The target is the galactose-6-phosphate isomerase subunit LacA of Enterococcus faecalis.

Target sequence: MRVILGSDLDGIKLKAEMKQYLLQEKVEVIDKSESASEDFIEATLAVAHEVLKDTESLGIVFDGYGAGSFMTAAKIKGMIVAELSDERSAYMAREHNNARMITVGAKIVGTELAKNIIKEFLTGHYAGGRHQIRVDMLNKMA

Starting antibody Fv, numbered sequentially along each chain: VH: QVQLVQSGAEVKKPGASVKVSCKASGYTAILVKYHWVRQAPGQGLEWMGYIVFSFSMKKYNEKFKGKATMTSDTSASTAYMELSSLRSDDTAVYYCARNKVNKRAMHYWGQGTTVTVSS VL: DIVMTQSPSTLSASVGDRVTITCKASQSIEDGLAWYQQKPGKAPKLLISDADNLQSGVPSRFSGSGSGTEFTLTISSLQPDDFATYFCQQNYDRIWTFGQGTKLEIK

Backbone model:
């Protein structure tokens, strides 16, 4: 499973810290923002395009507050994205909504909370069942 | 194809320890949960907990805390479970199992490792 | 811990019979239930996930139903290969638990 990272200038430091953490944990990382993307839109599109190449990849975009990247990804057909600032929401986004991307605000969360959010997102699962109806509705909307 | 290959049967005396291995063959998924399940002779299945290769993430069934220690070696594609201070009621078959990516059921199972504790 | 209770504990049936095995949870587990088949000396095999999702390669005579606290596994027409022990398992909660098992025997 590949983990796809991206950031704008506001998110670049947190992204670099999380990339180092993931590499130390031997996670396969594809970084779409080796240097900061021009803006959160460019970062988000690059990550989403890479995530959608397969059915198992997960994406994480870091920007200032998380909202811009979230709004951008939410307009991409077939992408289910969550803006996260806690690990409980990370778990629920995977389990209930089958989120394939998350966005994290570097001005909102610190390093340790970001690690916990990412661990819950990457090691989570989708429950399926009754949740699939709403996931299907979301996938049709873009 | 995903295969889980476990170490061979073990015969131990009370008070000893044993370390069971579970090697994932082929492409190793390091972000999925590798579960350990116990089955005593003639008994049902008991979930012992899981380990994820990444992040050293673990969760133990409280019943087995202090008895079982789960570890992993990502470079060897192998999960381990060590049982300490063995008693006769630790005699069982121990299975490893893992989920498919993004799923929560145990899709792949090892062949089981029989641990026999007798004096 | 969420207690999973299977009934019956033992079921005698003939080839061609329709059989139903019931699993009850001590509290709601939504659809977080799996069914496994185990033959003597073999590892368990996943049949059904998420209460009703039949796994690839499992014969269509197997089906699952239920949600909340009551769940059933149905075999519409028993085959000789189906004589085994069946376990339900909840994976809704933080601590996973199995039912005690149902042994399906030849009548």
């Amino acid at each position: 499973m590949r983990v796809i990272l991206g950031s704008d200038l506001d998110g670049i430091k947190l992204k670099a810290e999380m990339k180092q953490y993931l590499l130390q944990e031997k996670v396969e990382v594809i970084d779409k923002s080796e240097s900061a993307s021009e803006d959160f839109i460019e970062a988000t599109l690059a990550v989403a395009h890479e995530v959608l190449k397969d059915t198992e990849s997960l994406g994480i975009v870091f920007d200032g507050y998380g909202a811009g990247s979230f709004m951008t990804a939410a307009k991409i057909k077939g992408m289910i994205v969550a803006e996260l600032s806690d690990e409980r929401s990370a778990y629920m986004a995977r389990e209930h909504n089958n989120a394939r991307m998350i966005t994290v605000g570097a001005k909102i969360v610190g390093t340790e909370l970001a690690k916990n959010i990412i661990k819950e997102f990457l090691t989570g699962h989708y429950a399926g069942g009754r949740h699939q109806i709403r996931v299907d509705m979301l996938n049709k909307m873009a | 194809q995903v295969q889980l290959v476990q170490s061979g049967a073990e015969v131990k005396k009370p008070g000893a320890s044993v370390k069971v291995s579970c090697k994932a063959s082929g492409y190793t998924a390091i972000l999925v949960k590798y579960h350990w399940v116990r089955q005593a002779p003639g008994q049902g299945l008991e979930w012992m907990g899981y380990i994820v290769f990444s992040f050293s993430m673990k969760k133990y069934n409280e019943k087995f805390k202090g008895k079982a220690t789960m570890t992993s070696d990502t470079s060897a594609s192998t999960a381990y479970m060590e049982l300490s201070s063995l008693r006769s009621d630790d005699t069982a078959v121990y299975y490893c199992a893992r989920n498919k990516v993004n799923k929560r059921a145990m899709h792949y199972w090892g062949q089981g490792t029989t641990v026999t504790v007798s004096s | 811990d969420i207690v999973m209770t299977q009934s019956p504990s033992t079921l005698s049936a003939s080839v061609g019979d329709r059989v139903t095995i019931t699993c009850k949870a001590s509290q709601s587990i939504e659809d977080g239930l799996a069914w496994y088949q185990q033959k003597p000396g073999k590892a368990p095999k996943l049949l059904i996930s998420d209460a009703d999702n039949l796994q690839s390669g499992v014969p269509s005579r197997f089906s699952g139903s239920g949600s909340g606290t009551e769940f059933t596994l149905t075999i519409s027409s028993l085959q000789p290969d189906d004589f085994a022990t069946y376990f339900c398992q909840q994976n809704y909660d933080r601590i996973w638990t199995f039912g005690q098992g149902t042994k399906l025997e030849i009548k």

All structures and binding effects here, however plausible, are computed rather than measured.

## Trial 1

The way I see it, combining VH K33N, M57V, V101P and R104P is a non-event for predicted binding. VH Asn33 loses the lysine's hydrogen bond to the target's Thr123 backbone, VH Val57 leaves Thr123, VH Pro101 only grazes Glu56, and VH Pro104 gives up a salt bridge to Glu95. New hydrogen bonds elsewhere, to target His125 and His131, may compensate. The starting design remains the incumbent.

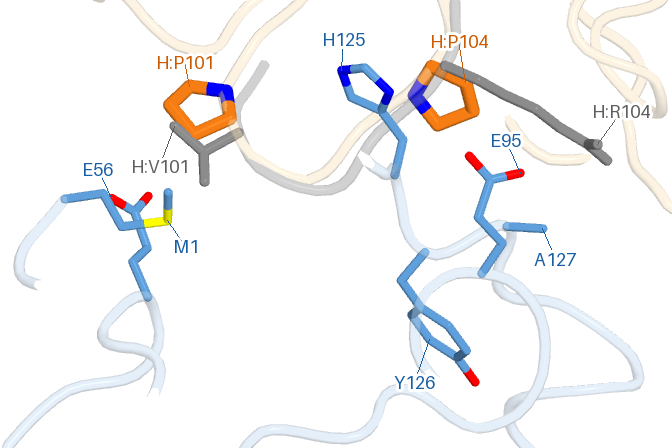
VH R104P and V101P near target Glu56, Glu95 and His125, with old side chains gray, new ones orange and target residues blue. Here and below, any dashes link polar atoms that lie close in one sampled model; the text follows the consensus of the predictions, so the two can differ.

## Trial 2

VH V101P, N102Q and R104P with VL E30D: modelled binding holds steady versus the incumbent. VH Gln102 keeps hydrogen bonds to target Arg94 and Tyr126 and adds one to the Glu56 backbone. Salt bridges from VH 104 and VL 30 disappear, while VL Arg94 forms new ones with target Glu95 and Glu120, perhaps an even trade. Nothing is carried forward.

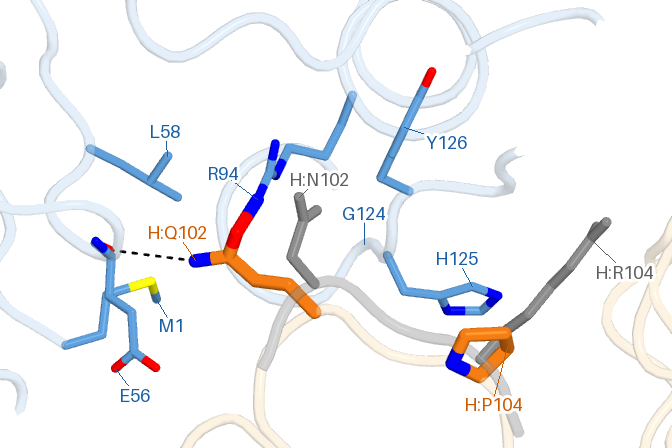
VH N102Q and R104P near target Glu56, Arg94, His125 and Tyr126.

## Trial 3

Following VH Y27N, the complex shows impaired predicted binding. VH Tyr27 only brushes target Met1, and asparagine makes no lasting contact, so direct contacts explain little. The ring may support CDR-H1, since VH Ile30 loses target Val27 and VH Lys33 loses its bond to Thr123. Tyrosine stays.

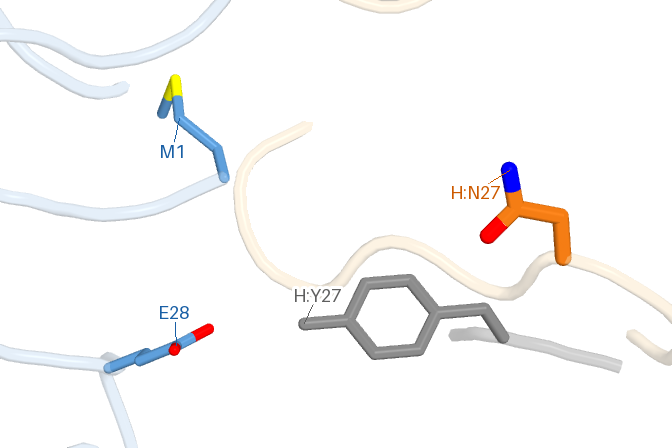
VH Y27N near target Met1 and Glu28.

## Trial 4

I read VH I30T with N102L as a loss for predicted binding. VH Thr30 exchanges packing against target Lys26 and Val27 for a hydrogen bond to the Lys26 backbone. In CDR-H3, VH Leu102 finds the nonpolar target residues Met1 and Leu58 but cannot keep asparagine's hydrogen bonds to Arg94 and Asn98. VH Lys33 also releases target Thr123. The new contacts apparently do not cover these losses, and the pair is dropped.

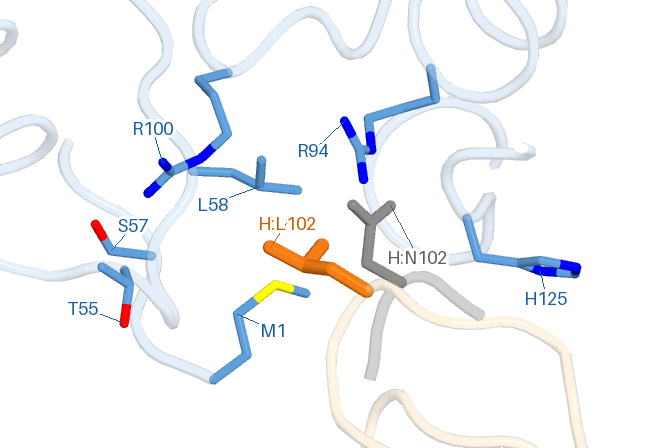
VH N102L among target Met1, Leu58, Arg94 and His125.

## Trial 5

VH M57V alone: computed binding deteriorates versus the incumbent. This CDR-H2 methionine spans target Lys119 and Thr123, whereas the shorter valine reaches only Lys119. VH Lys33 and Phe55 lose Thr123 too, suggesting a looser hold around that residue. The incumbent stands.

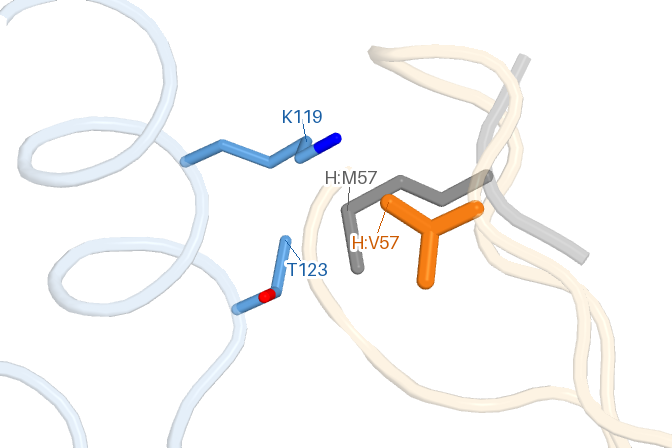
VH M57V beside target Lys119 and Thr123.

## Trial 6

Following VH I30T, K33H, V101P and N102L, the complex shows improved predicted binding, and this becomes the incumbent. VH Thr30 again bonds to the target's Lys26 backbone. VH His33 trades the Thr123 bond for packing against target His125, and VH Pro101 keeps valine's contact with Glu56. VH Leu102 lies against target Met1, Leu58 and Arg94, while VL Arg94 gains a salt bridge to Glu95.

Adding K33H and V101P thus reverses the result of trial 4, though their shares cannot be separated. Proline restricts the backbone and may help present the neighboring leucine.

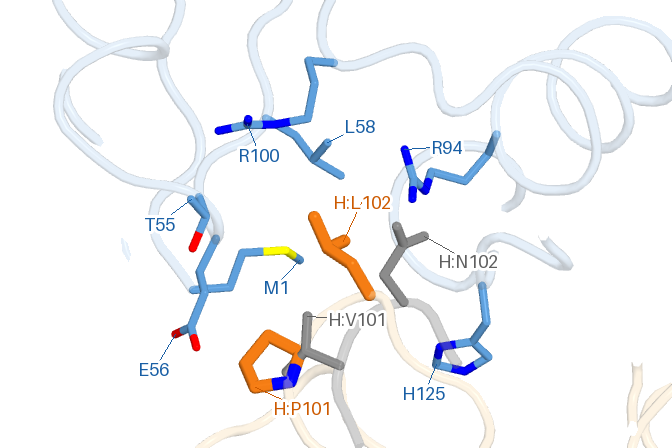
VH N102L and V101P among target Met1, Glu56, Leu58 and Arg94.

## Trial 7

As I see it, VH R104P with VL E30D is a gain for predicted binding, and both are kept. In the incumbent, VH Arg104 only packs against target His125, which proline also does, so no salt bridge is sacrificed there. The shorter VL Asp30 loses glutamate's salt bridge to target Arg130 and hydrogen bond to His131. These contacts do not explain the gain; a stiffer CDR-H3 is one possibility.

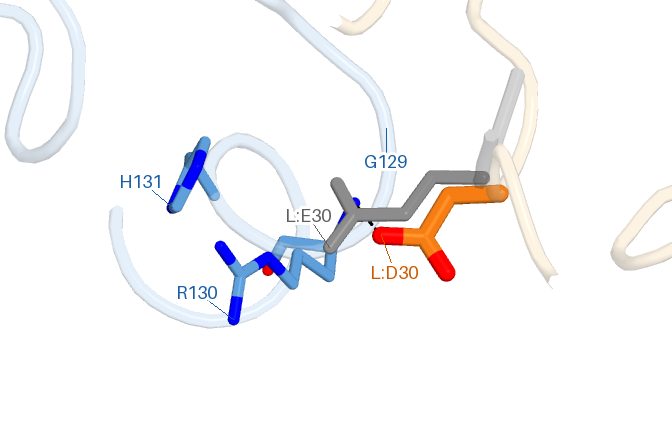
VL E30D near target Gly129, Arg130 and His131, with the old binder laid onto the new pose.

## Trial 8

VH A29S and M57V with VL N91Y and W96R: modelled binding improves over the incumbent, and all four carry forward. VH Ser29 packs against target Met1 and bonds to its backbone, where alanine hardly reached. VH Val57 retains both target Lys119 and Thr123, unlike in trial 5, so its effect seems to depend on its surroundings. In CDR-L3, VL Tyr91 makes no stable contact and VL Arg96 largely loses tryptophan's packing against target His125. No single substitution can take the credit.

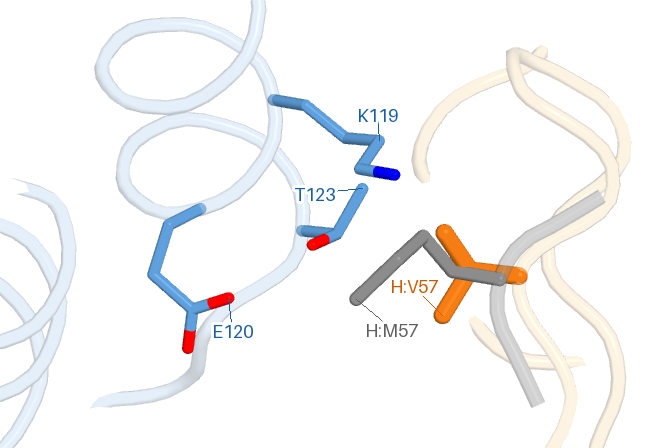
VH M57V beside target Lys119, Glu120 and Thr123.

## Trial 9

Following VH L31M and P101N with VL D30E and R94L, the complex shows severely impaired predicted binding. Uncharged VL Leu94 forfeits salt bridges to target Glu95 and Glu120, along with packing against target Tyr91. VH Met31 exchanges target Val27 for Thr123, VH Asn101 leaves Met1 and bonds to the Thr55 and Glu56 backbones, and VL Glu30 only skims Arg130. The lost charge pairing is a plausible cause, but it is not isolated. All four are discarded.

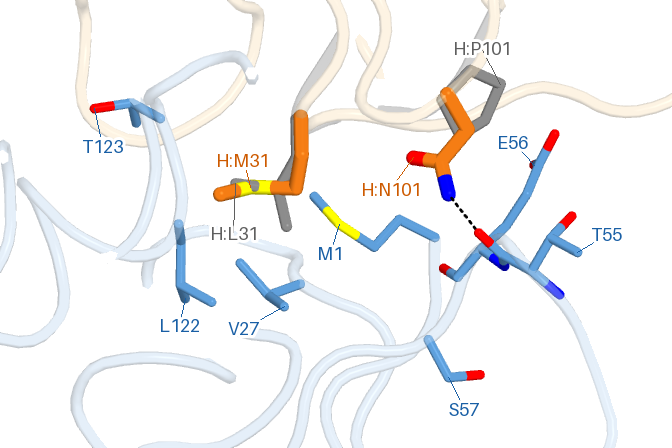
VH L31M and P101N near target Met1, Val27, Glu56 and Leu122.

## Trial 10

To my eye, VH L102Q with VL D30S is a loss for predicted binding. VH Gln102 still touches target Met1 and Leu58 and adds hydrogen bonds to Glu56 and Arg94, but loses Arg100. VL Ser30 keeps target Gly129 and lets go of Arg130. Burying an amide beside nonpolar residues may be costly, as may removing a negative charge near arginine. Neither substitution is kept.

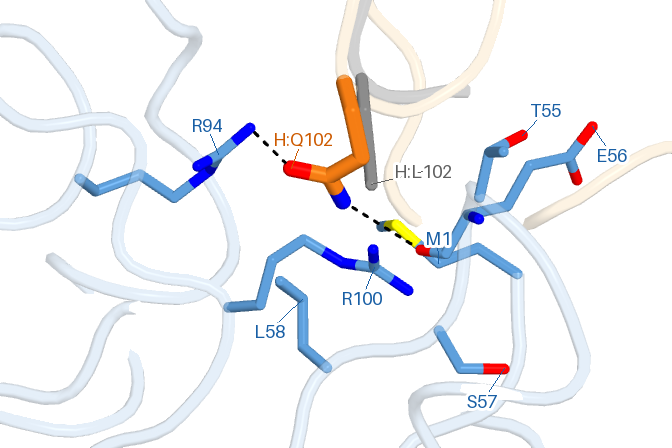
VH L102Q among target Met1, Glu56, Leu58, Arg94 and Arg100.

## Trial 11

VH S54A with VL D93T: computed binding improves slightly, giving a new incumbent. VH Ala54 lacks the hydroxyl that bonded to the target's Glu25 backbone, but VH Thr30 takes over that partner, leaving the Lys26 backbone. VL 93 has no persistent contact before or after, so the small gain has no clear source.

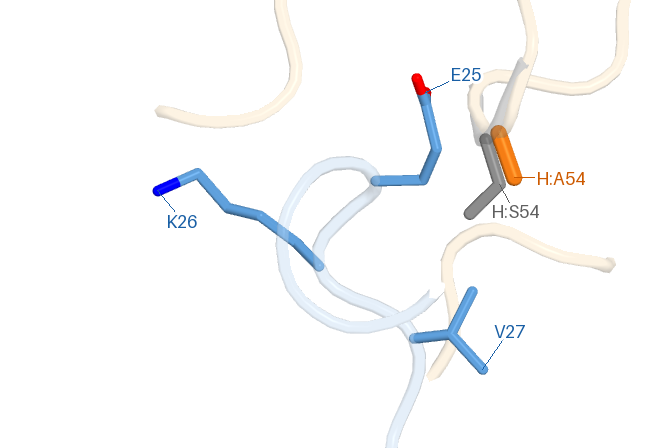
VH S54A beside target Glu25, Lys26 and Val27.

## Trial 12

Following VH V57D and VL Y92E, the complex shows slightly impaired predicted binding. VH Asp57 preserves valine's packing and adds a salt bridge to target Lys119. However, VL Glu92 loses tyrosine's hydrogen bond to target Arg130, and VL Asp30 loses its bond to that residue's backbone. The losses at Arg130 may outweigh the new charge pair. The incumbent stays.

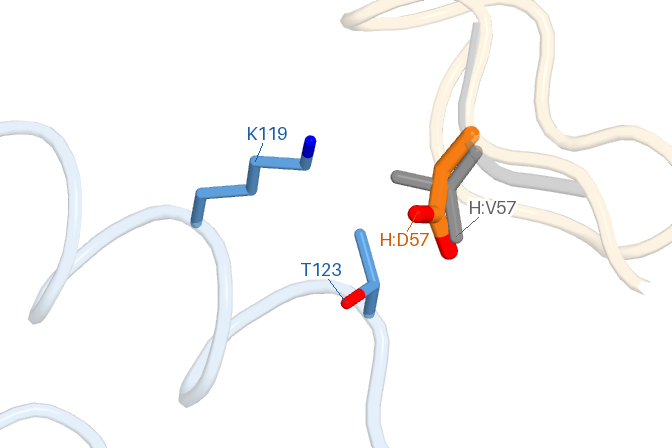
VH V57D beside target Lys119 and Thr123.

## Trial 13

I take VH V32L to be a slight gain for predicted binding, and it is kept. Neither side chain holds a target contact, and nearby VH Ser29 stops packing against target Met1. The contacts offer no explanation, though leucine might support CDR-H1 from within.

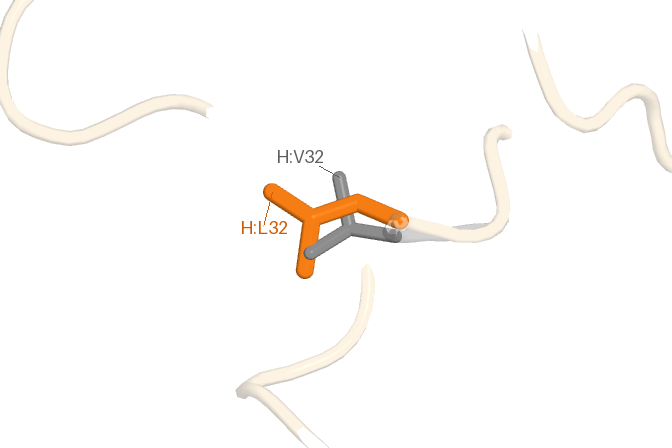
VH V32L, with no target residue close enough to draw.

## Trial 14

VL D31E and Y91S: modelled binding holds steady versus the incumbent. The longer VL Glu31 extends from target Gly129 to Arg130, and the VL Ser91 backbone bonds to target His125, which tyrosine only grazed. Meanwhile, VL Asp30 loses contacts with target Gly129 and Arg130, so one acidic residue seems to stand in for another. The pair is not adopted.

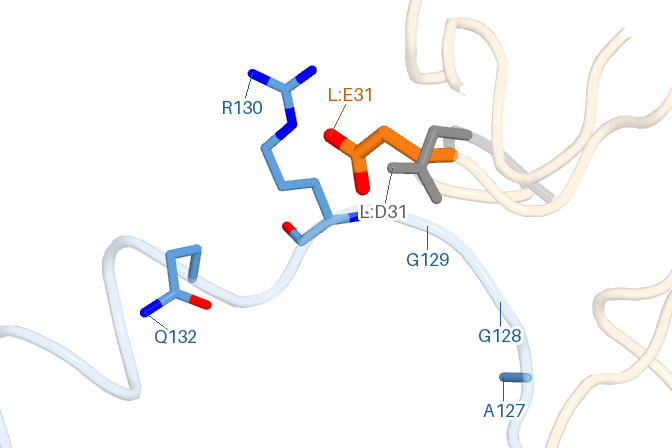
VL D31E near target Gly128, Gly129 and Arg130.

## The resulting design

The best design comes from trial 13 and is predicted to bind far better than the start, with a confidently modelled interface. It carries VH A29S, I30T, V32L, K33H, S54A, M57V, V101P, N102L and R104P, plus VL E30D, N91Y, D93T and W96R.

Final sequence: VH: QVQLVQSGAEVKKPGASVKVSCKASGYTSTLLHYHWVRQAPGQGLEWMGYIVFAFSVKKYNEKFKGKATMTSDTSASTAYMELSSLRSDDTAVYYCARNKPLKPAMHYWGQGTTVTVSS VL: DIVMTQSPSTLSASVGDRVTITCKASQSIDDGLAWYQQKPGKAPKLLISDADNLQSGVPSRFSGSGSGTEFTLTISSLQPDDFATYFCQQYYTRIRTFGQGTKLEIK

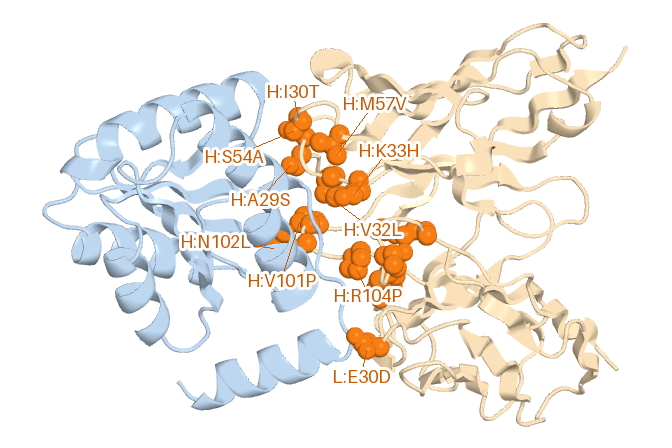
The final complex, with the target pale blue, the binder pale orange and changed side chains as orange spheres.

## What the predictions favor

In VH, the predictions favor nonpolar packing: Leu31 against target Met1, Val27 and Leu122, Phe55 and Val57 against target Lys119 and Thr123, and Leu102 against target Met1 and Leu58, with prolines at VH 101 and 104. Around these, VH Tyr27, Thr30 and His33 supply hydrogen bonds to the target backbone.

In VL, they favor complementary charges and polar contacts: Arg94 pairing with target Glu95 and Glu120, and acidic residues at 30 and 31, together with Tyr92, along the target's Gly129–His131 loop.

They disfavor asparagine at VH 27, shortening VH 57 when that costs contact with target Thr123, and combinations that remove VL Arg94. Extra hydrogen bonds or salt bridges do not reliably improve predicted binding. Most of these preferences come from grouped substitutions, and a substitution that loses in one background can belong to a gain in another.